Designing a minibinder for the helical face of a bacterial FeoC-domain protein

The binder covered a mostly helical face of a bacterial HTH-type FeoC domain-containing transcriptional regulator. This surface has a hydrophobic center, with an aspartate at one edge and basic side chains along another.

Target sequence: MILRDIADCLQQQQRMTGRELARQFQTSEDAIDAMIGVWMRKGRVRKVSAGGCSGSCCGQRSEIYYEWQPEGLIGFIQKN

Starting minibinder, 75 residues: SAKMIREFIAIIQHIINSLGQLARRHGSRRAERAYRRAQRRFDRNRARYERNAEPVVAHLEEAFDIYEDIEAALN

Predicted structure:
Amino acid sequence: MILRDIADCLQQQQRMTGRELARQFQTSEDAIDAMIGVWMRKGRVRKVSAGGCSGSCCGQRSEIYYEWQPEGLIGFIQKN
Amino acid sequence: SAKMIREFIAIIQHIINSLGQLARRHGSRRAERAYRRAQRRFDRNRARYERNAEPVVAHLEEAFDIYEDIEAALN
Repeated sequence: MILRDIADCLQQQQRMTGRELARQFQTSEDAIDAMIGVWMRKGRVRKVSAGGCSGSCCGQRSEIYYEWQPEGLIGFIQKN
Repeated sequence: SAKMIREFIAIIQHIINSLGQLARRHGSRRAERAYRRAQRRFDRNRARYERNAEPVVAHLEEAFDIYEDIEAALN
């Protein structure tokens, strides 16, 4: 099942761009974002923007990365 | 775009089909009912989703949640 396959890939690689995932799974970046949105709502994946450097790094290029979150952070994310 | 919405609709159908396969593999009446209910709901709402992407993403999440709940109960 494709949603589980994407999560397994992210768990192995820890971090991938939306472009890399779209290429690997032969789908669009928007489809990747929608499917990963499921995992983000469950606290399993985090979306990181702008090169992952808090915006002061490259500035010119804007890429979206998805990072795998360990299970122990789910309860932590819900609290301040 | 209309192409992206069709892509999302295809993903929802894939999840529902996967639930149907799970039901057949395990011979589970609960999974079969969940599959039939999900398919009917998807069919009823399909025309709406072709016009608006936001409800499609919510439906994708719901379909996957159902699949995971049933899979967990069968394992």

The target's center comprises Met1, Leu3, Ala34, Met35, Val38 and Trp39. Binder helix 1 ran onto it from target Asp30, while helix 3 crossed it beside target Arg4, Arg41 and Lys42. All structures here were computed, and every outcome came from a predicted interface score rather than a measurement. Each mutant was made from and compared with the best design so far, called the template.

1. E61D scored far above the starting design and became the template. In helix 3, Glu61 had lain against target Val38 and Arg41, forming a salt bridge with the arginine. The shorter Asp61 kept the bridge and left Val38, which binder Leu60 now touched. Binder Glu7 and Ile11 also gained contact with target Ala31 and Ala34, respectively, suggesting that the shorter acid let both helices settle more closely.

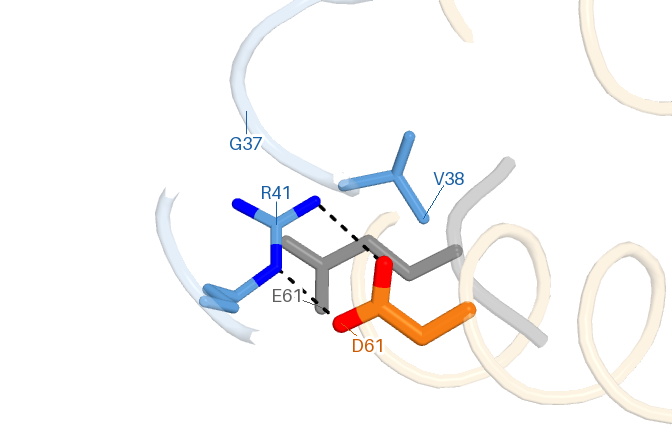
E61D is shown beside target Val38 and Arg41, with the old side chain gray, the new one orange and target residues blue. Only one of the repeated predictions is pictured each time, with dashes for its possible hydrogen bonds; only those that persist from model to model count as bonds in the text.

2. H14E+E71Q was computed to be highly unfavorable, and the template stood. His14 had packed against target Ile2 and hydrogen-bonded to its backbone, while Glu71 had paired with target Arg4. The mutant could not be placed reliably on the target, so its contacts were unknown and the blame could not be divided.

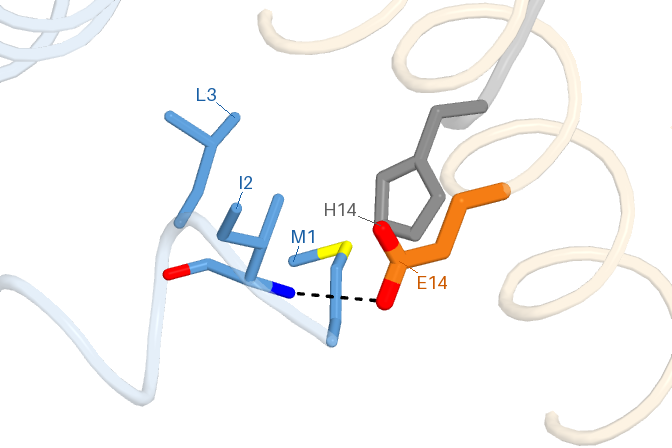
H14E is shown near target Met1, Ile2 and Leu3.

3. E7I+F8Y was expected to enhance affinity and was carried forward. Glu7 had hydrogen-bonded to target Ser28 and the Ala31 backbone, but held its negative charge close to Asp30. Ile7 rested on Asp30 and Ala31 without that charge, and Tyr8 lay on target Ala34 as Phe8 had. Relief of repulsion may have outweighed the lost hydrogen bonds, although the two mutations were not separated.

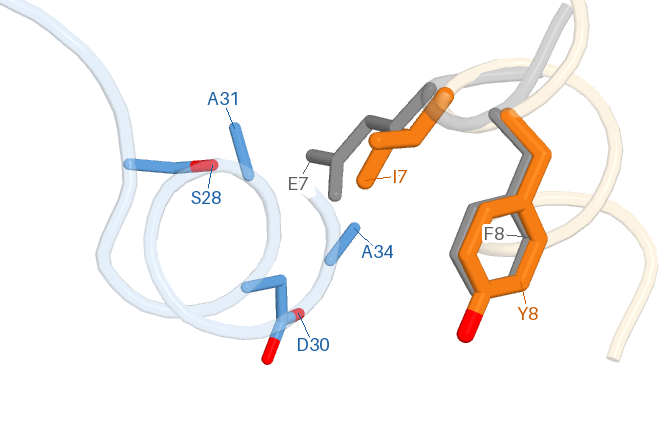
E7I+F8Y is shown with target Ser28, Asp30, Ala31 and Ala34.

4. V57A+F64V scored below the template and was dropped. Phe64 had spanned target Met1, Leu3, Val38, Trp39 and Lys42, whereas Val64 reached only Val38 and Trp39. Ala57 scarcely reached target Arg41, where Val57 had packed. Binder Glu68 gained contact with Trp39 but lost its salt bridge to Lys42. The smaller side chains probably left too much surface uncovered.

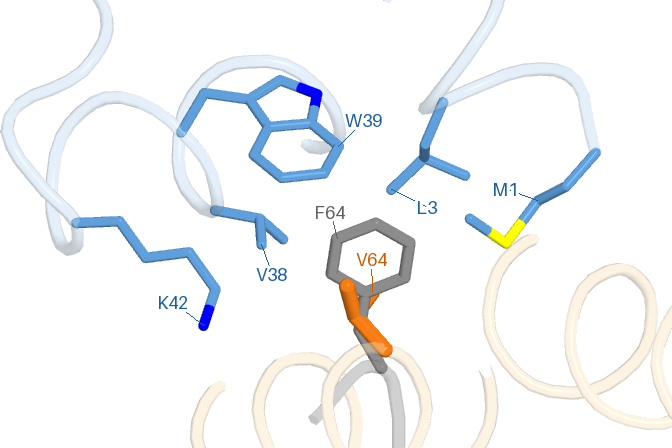
F64V is shown among target Met1, Leu3, Val38, Trp39 and Lys42.

5. I7L scored level with the template, so Ile7 stayed. Leucine covered the same target residues, Asp30 and Ala31, suggesting that the position of the branch mattered little. Binder His14 lost contact with target Met1, and binder Glu68 its bridge to target Lys42, at no evident net cost.

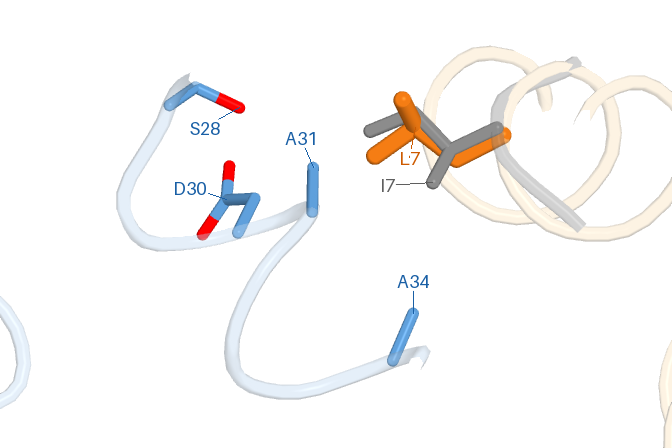
I7L is shown beside target Asp30 and Ala31.

6. Y8Q was computed to be neutral and was not adopted. Tyr8 had lain against target Ala34, which Gln8 only grazed. An aromatic ring at this position therefore seemed dispensable, perhaps because alanine offers it so little surface.

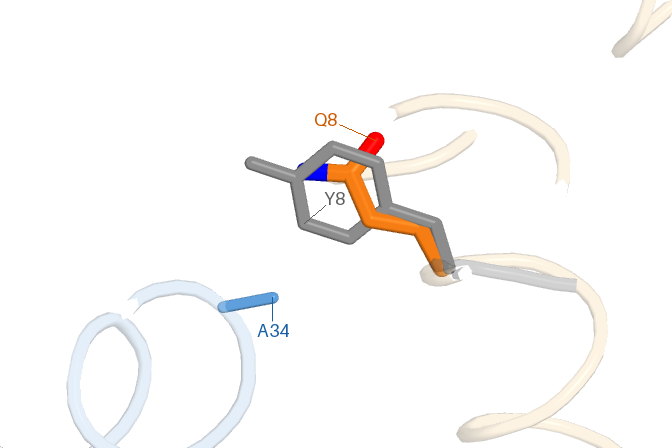
Y8Q is shown next to target Ala34.

7. I7T was expected to leave affinity about the same, and the template was retained. The smaller, polar Thr7 kept contact with target Ala31 but not Asp30. With isoleucine, leucine and threonine all comparable, the absence of negative charge may have mattered more here than any particular shape.

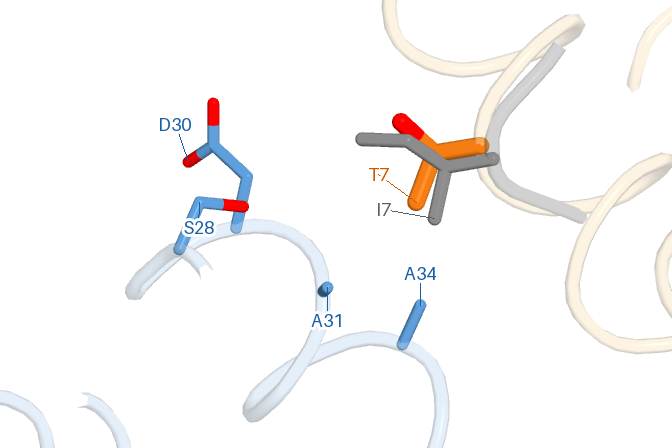
I7T is shown with target Ser28, Asp30, Ala31 and Ala34.

8. Y8L+S18Y was inferior by the score and was set aside. Leu8 kept little of tyrosine's contact with target Ala34, while Tyr18 touched target Met1 as Ser18 had. Binder His14 lost its Met1 contact and its hydrogen bond to the target's Ile2 backbone, and binder Met4 left target Asp30. Since glutamine had been tolerated at position 8, the bulky Tyr18 may have displaced helix 1, but it was not tested alone.

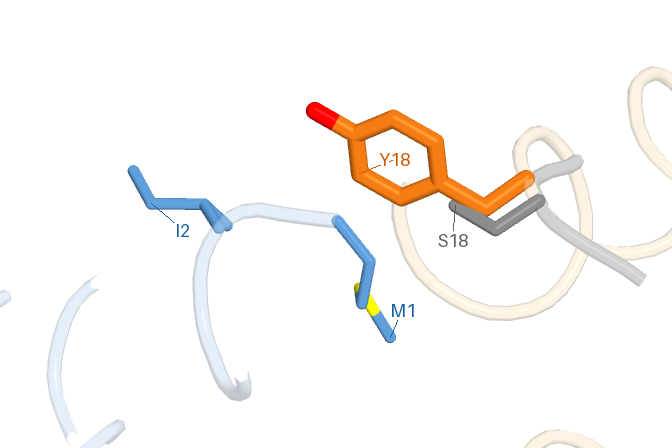
S18Y is shown near target Met1 and Ile2.

9. I15R+F64I scored far below the template, which remained in place. Ile15 and Phe64 had both covered target Met1 and Leu3, with the ring extending to Val38, Trp39 and Lys42. No dependable model of the mutant complex emerged. Putting a charge against hydrophobic residues and removing a broad ring could each have contributed.

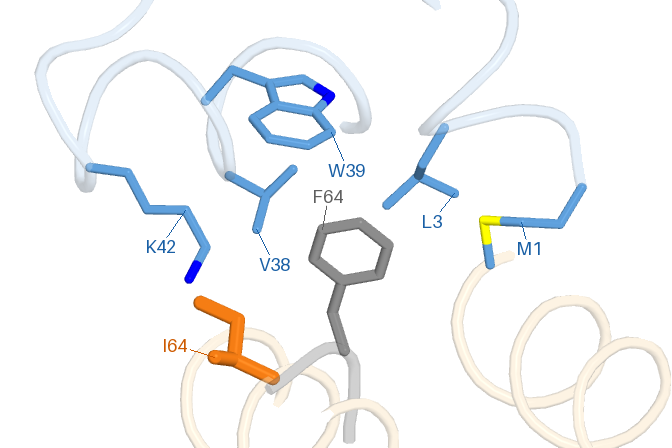
F64I is shown with the mutant laid onto the template's pose, near target Met1, Leu3, Val38, Trp39 and Lys42.

10. Y8G+E68W was expected to reduce affinity and was not kept. Gly8 gave up the contact with target Ala34, and glycine also tends to destabilize helices. Trp68 leaned on target Trp39 in place of glutamate's salt bridges to Arg4 and Lys42. A loosened helix 1, an oversized residue in helix 3, or both could account for the result.

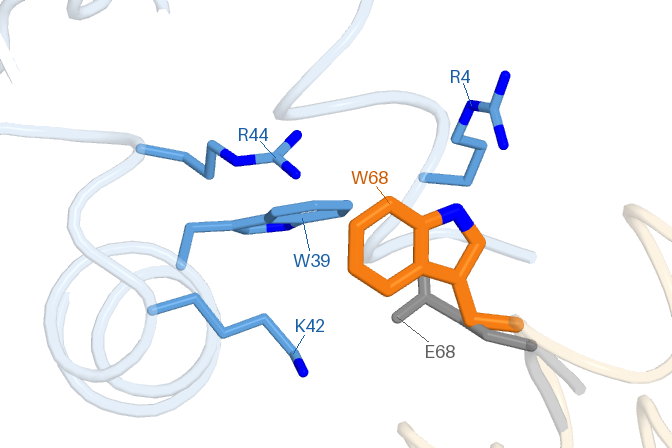
E68W is shown with target Arg4, Trp39, Lys42 and Arg44.

11. F64Y+Y67I was equivalent by the score, leaving the template unchanged. Tyr64 kept most of phenylalanine's contacts and added a hydrogen bond to target Trp39, but no longer reached Met1. Ile67 touched Met1 as Tyr67 had. Binder Ile15 lost contact with target Met1 and Leu3, and binder Glu68 its bridge to target Lys42, so gains and losses may have cancelled.

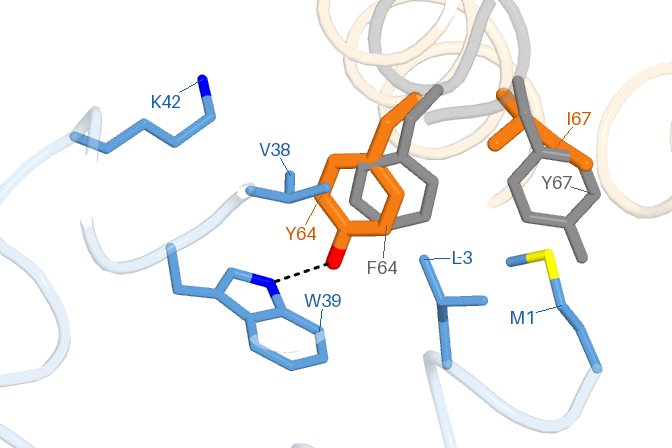
F64Y+Y67I is shown among target Met1, Leu3, Val38, Trp39 and Lys42.

12. K3E+I11L made no appreciable difference to the score and was not carried forward. Lys3 had formed a salt bridge with target Asp30, whereas Glu3 made no lasting contact. Leu11 covered target Ala34 and Met35 just as Ile11 had. The bridge may have been worth little, as is common for ion pairs at the edge of an interface.

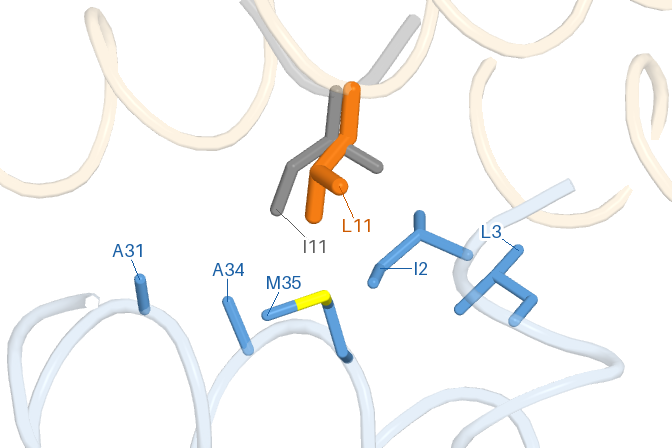
I11L is shown near target Leu3, Ala34 and Met35.

13. L60S was computed to be unfavorable, so Leu60 stayed. Leucine had packed against target Val38, while serine found no persistent partner. Binder His14 also lost target Met1, and binder Glu68 its bridge to target Lys42. Those same losses had been harmless with I7L, which pointed to the missing hydrophobic bulk at position 60 as the likelier cause.

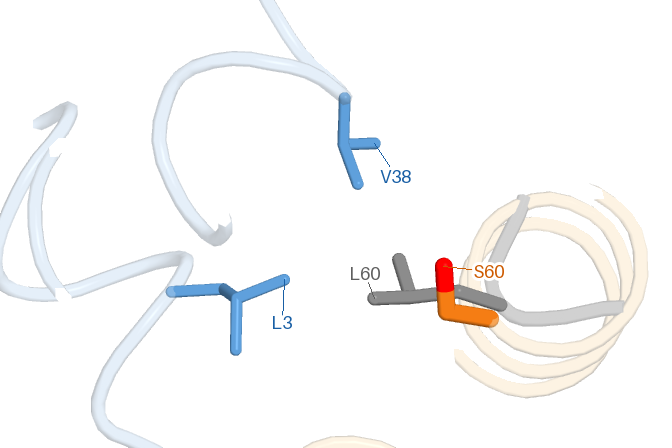
L60S is shown beside target Leu3 and Val38.

14. V57L+E68L scored about the same as the template and did not replace it. Leu57 preserved valine's contact with target Arg41. Leu68 gave up the salt bridges to target Arg4 and Lys42 and only brushed those residues. The charge of Glu68 appeared dispensable, unless Leu57 made up for its loss.

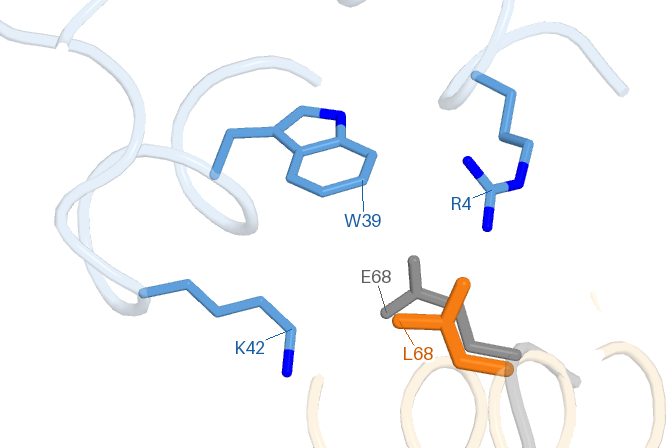
E68L is shown with target Arg4, Trp39 and Lys42.

15. L60M+E71V left predicted affinity essentially unchanged, and the template was kept. Met60 took over leucine's contact with target Val38, consistent with a preference for a sizeable nonpolar residue there. Val71 lost glutamate's bridge to target Arg4 and made no stable contact of its own, while binder Glu68 lost its bridge to target Lys42. Once more, ion pairs went without an evident net penalty.

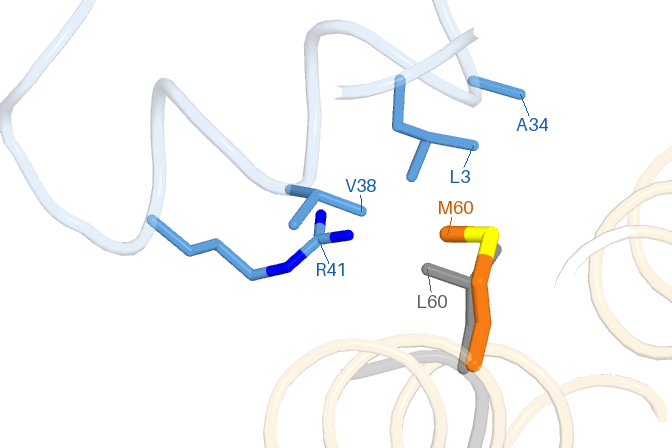
L60M is shown near target Leu3, Ala34, Val38 and Arg41.

16. E68L+E71L was superior by the score and became the template. Both glutamates had paired with target Arg4, and Glu68 also with Lys42. Now both leucines packed against Arg4, with Leu68 reaching target Trp39 as well. Binder Ile15 lost contact with target Met1, and binder Leu60 with target Val38. Arginine has a hydrocarbon stem, which together with the tryptophan ring plausibly suited a nonpolar patch. E68L had brought no gain alongside V57L, so the benefit may have come from Leu71 or from the two leucines together.

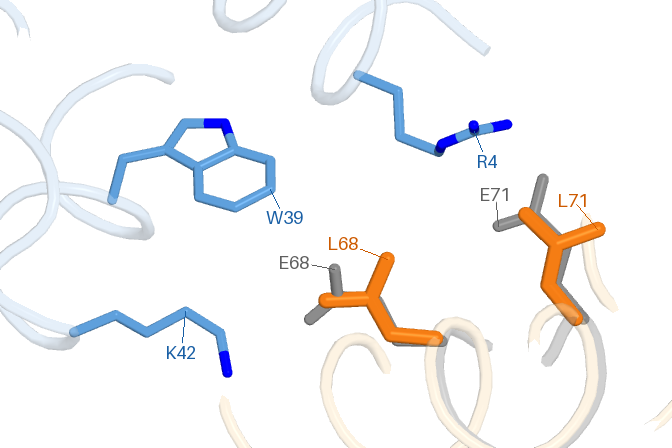
E68L+E71L is shown beside target Arg4, Trp39 and Lys42.

The best design overall was mutant 16, carrying E7I+F8Y+E61D+E68L+E71L. It scored far above the start, and its interface was predicted with confidence.

Final sequence: SAKMIRIYIAIIQHIINSLGQLARRHGSRRAERAYRRAQRRFDRNRARYERNAEPVVAHLDEAFDIYLDILAALN

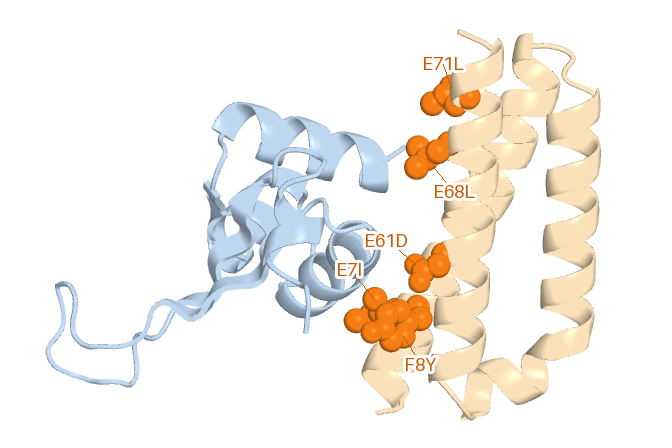
The final complex is shown with the target pale blue, the binder pale orange and side chains that differ from the start as orange spheres.

The predictions favor a binder that covers this target's hydrophobic center with an aromatic ring at position 64, supported by aliphatic residues at 11 and 15 and a sizeable nonpolar one at 60. The final contacts do not explain that last preference, since Leu60 no longer touched target Val38. Around the center, they favor a short acid at 61 facing target Arg41, leucines at 68 and 71 over target Arg4 and Trp39, and probably an uncharged residue at 7 beside target Asp30. The best design also retained His14 against the target's Ile2 backbone and Asp65 paired with target Lys42, while position 8 accepted either tyrosine or glutamine.

The clearest thing to avoid is serine at binder position 60. On the weaker evidence of paired mutations, the predictions also disfavor glutamate at 14, arginine at 15, valine or isoleucine at 64, glycine at 8, and bulky aromatics at 18 or 68.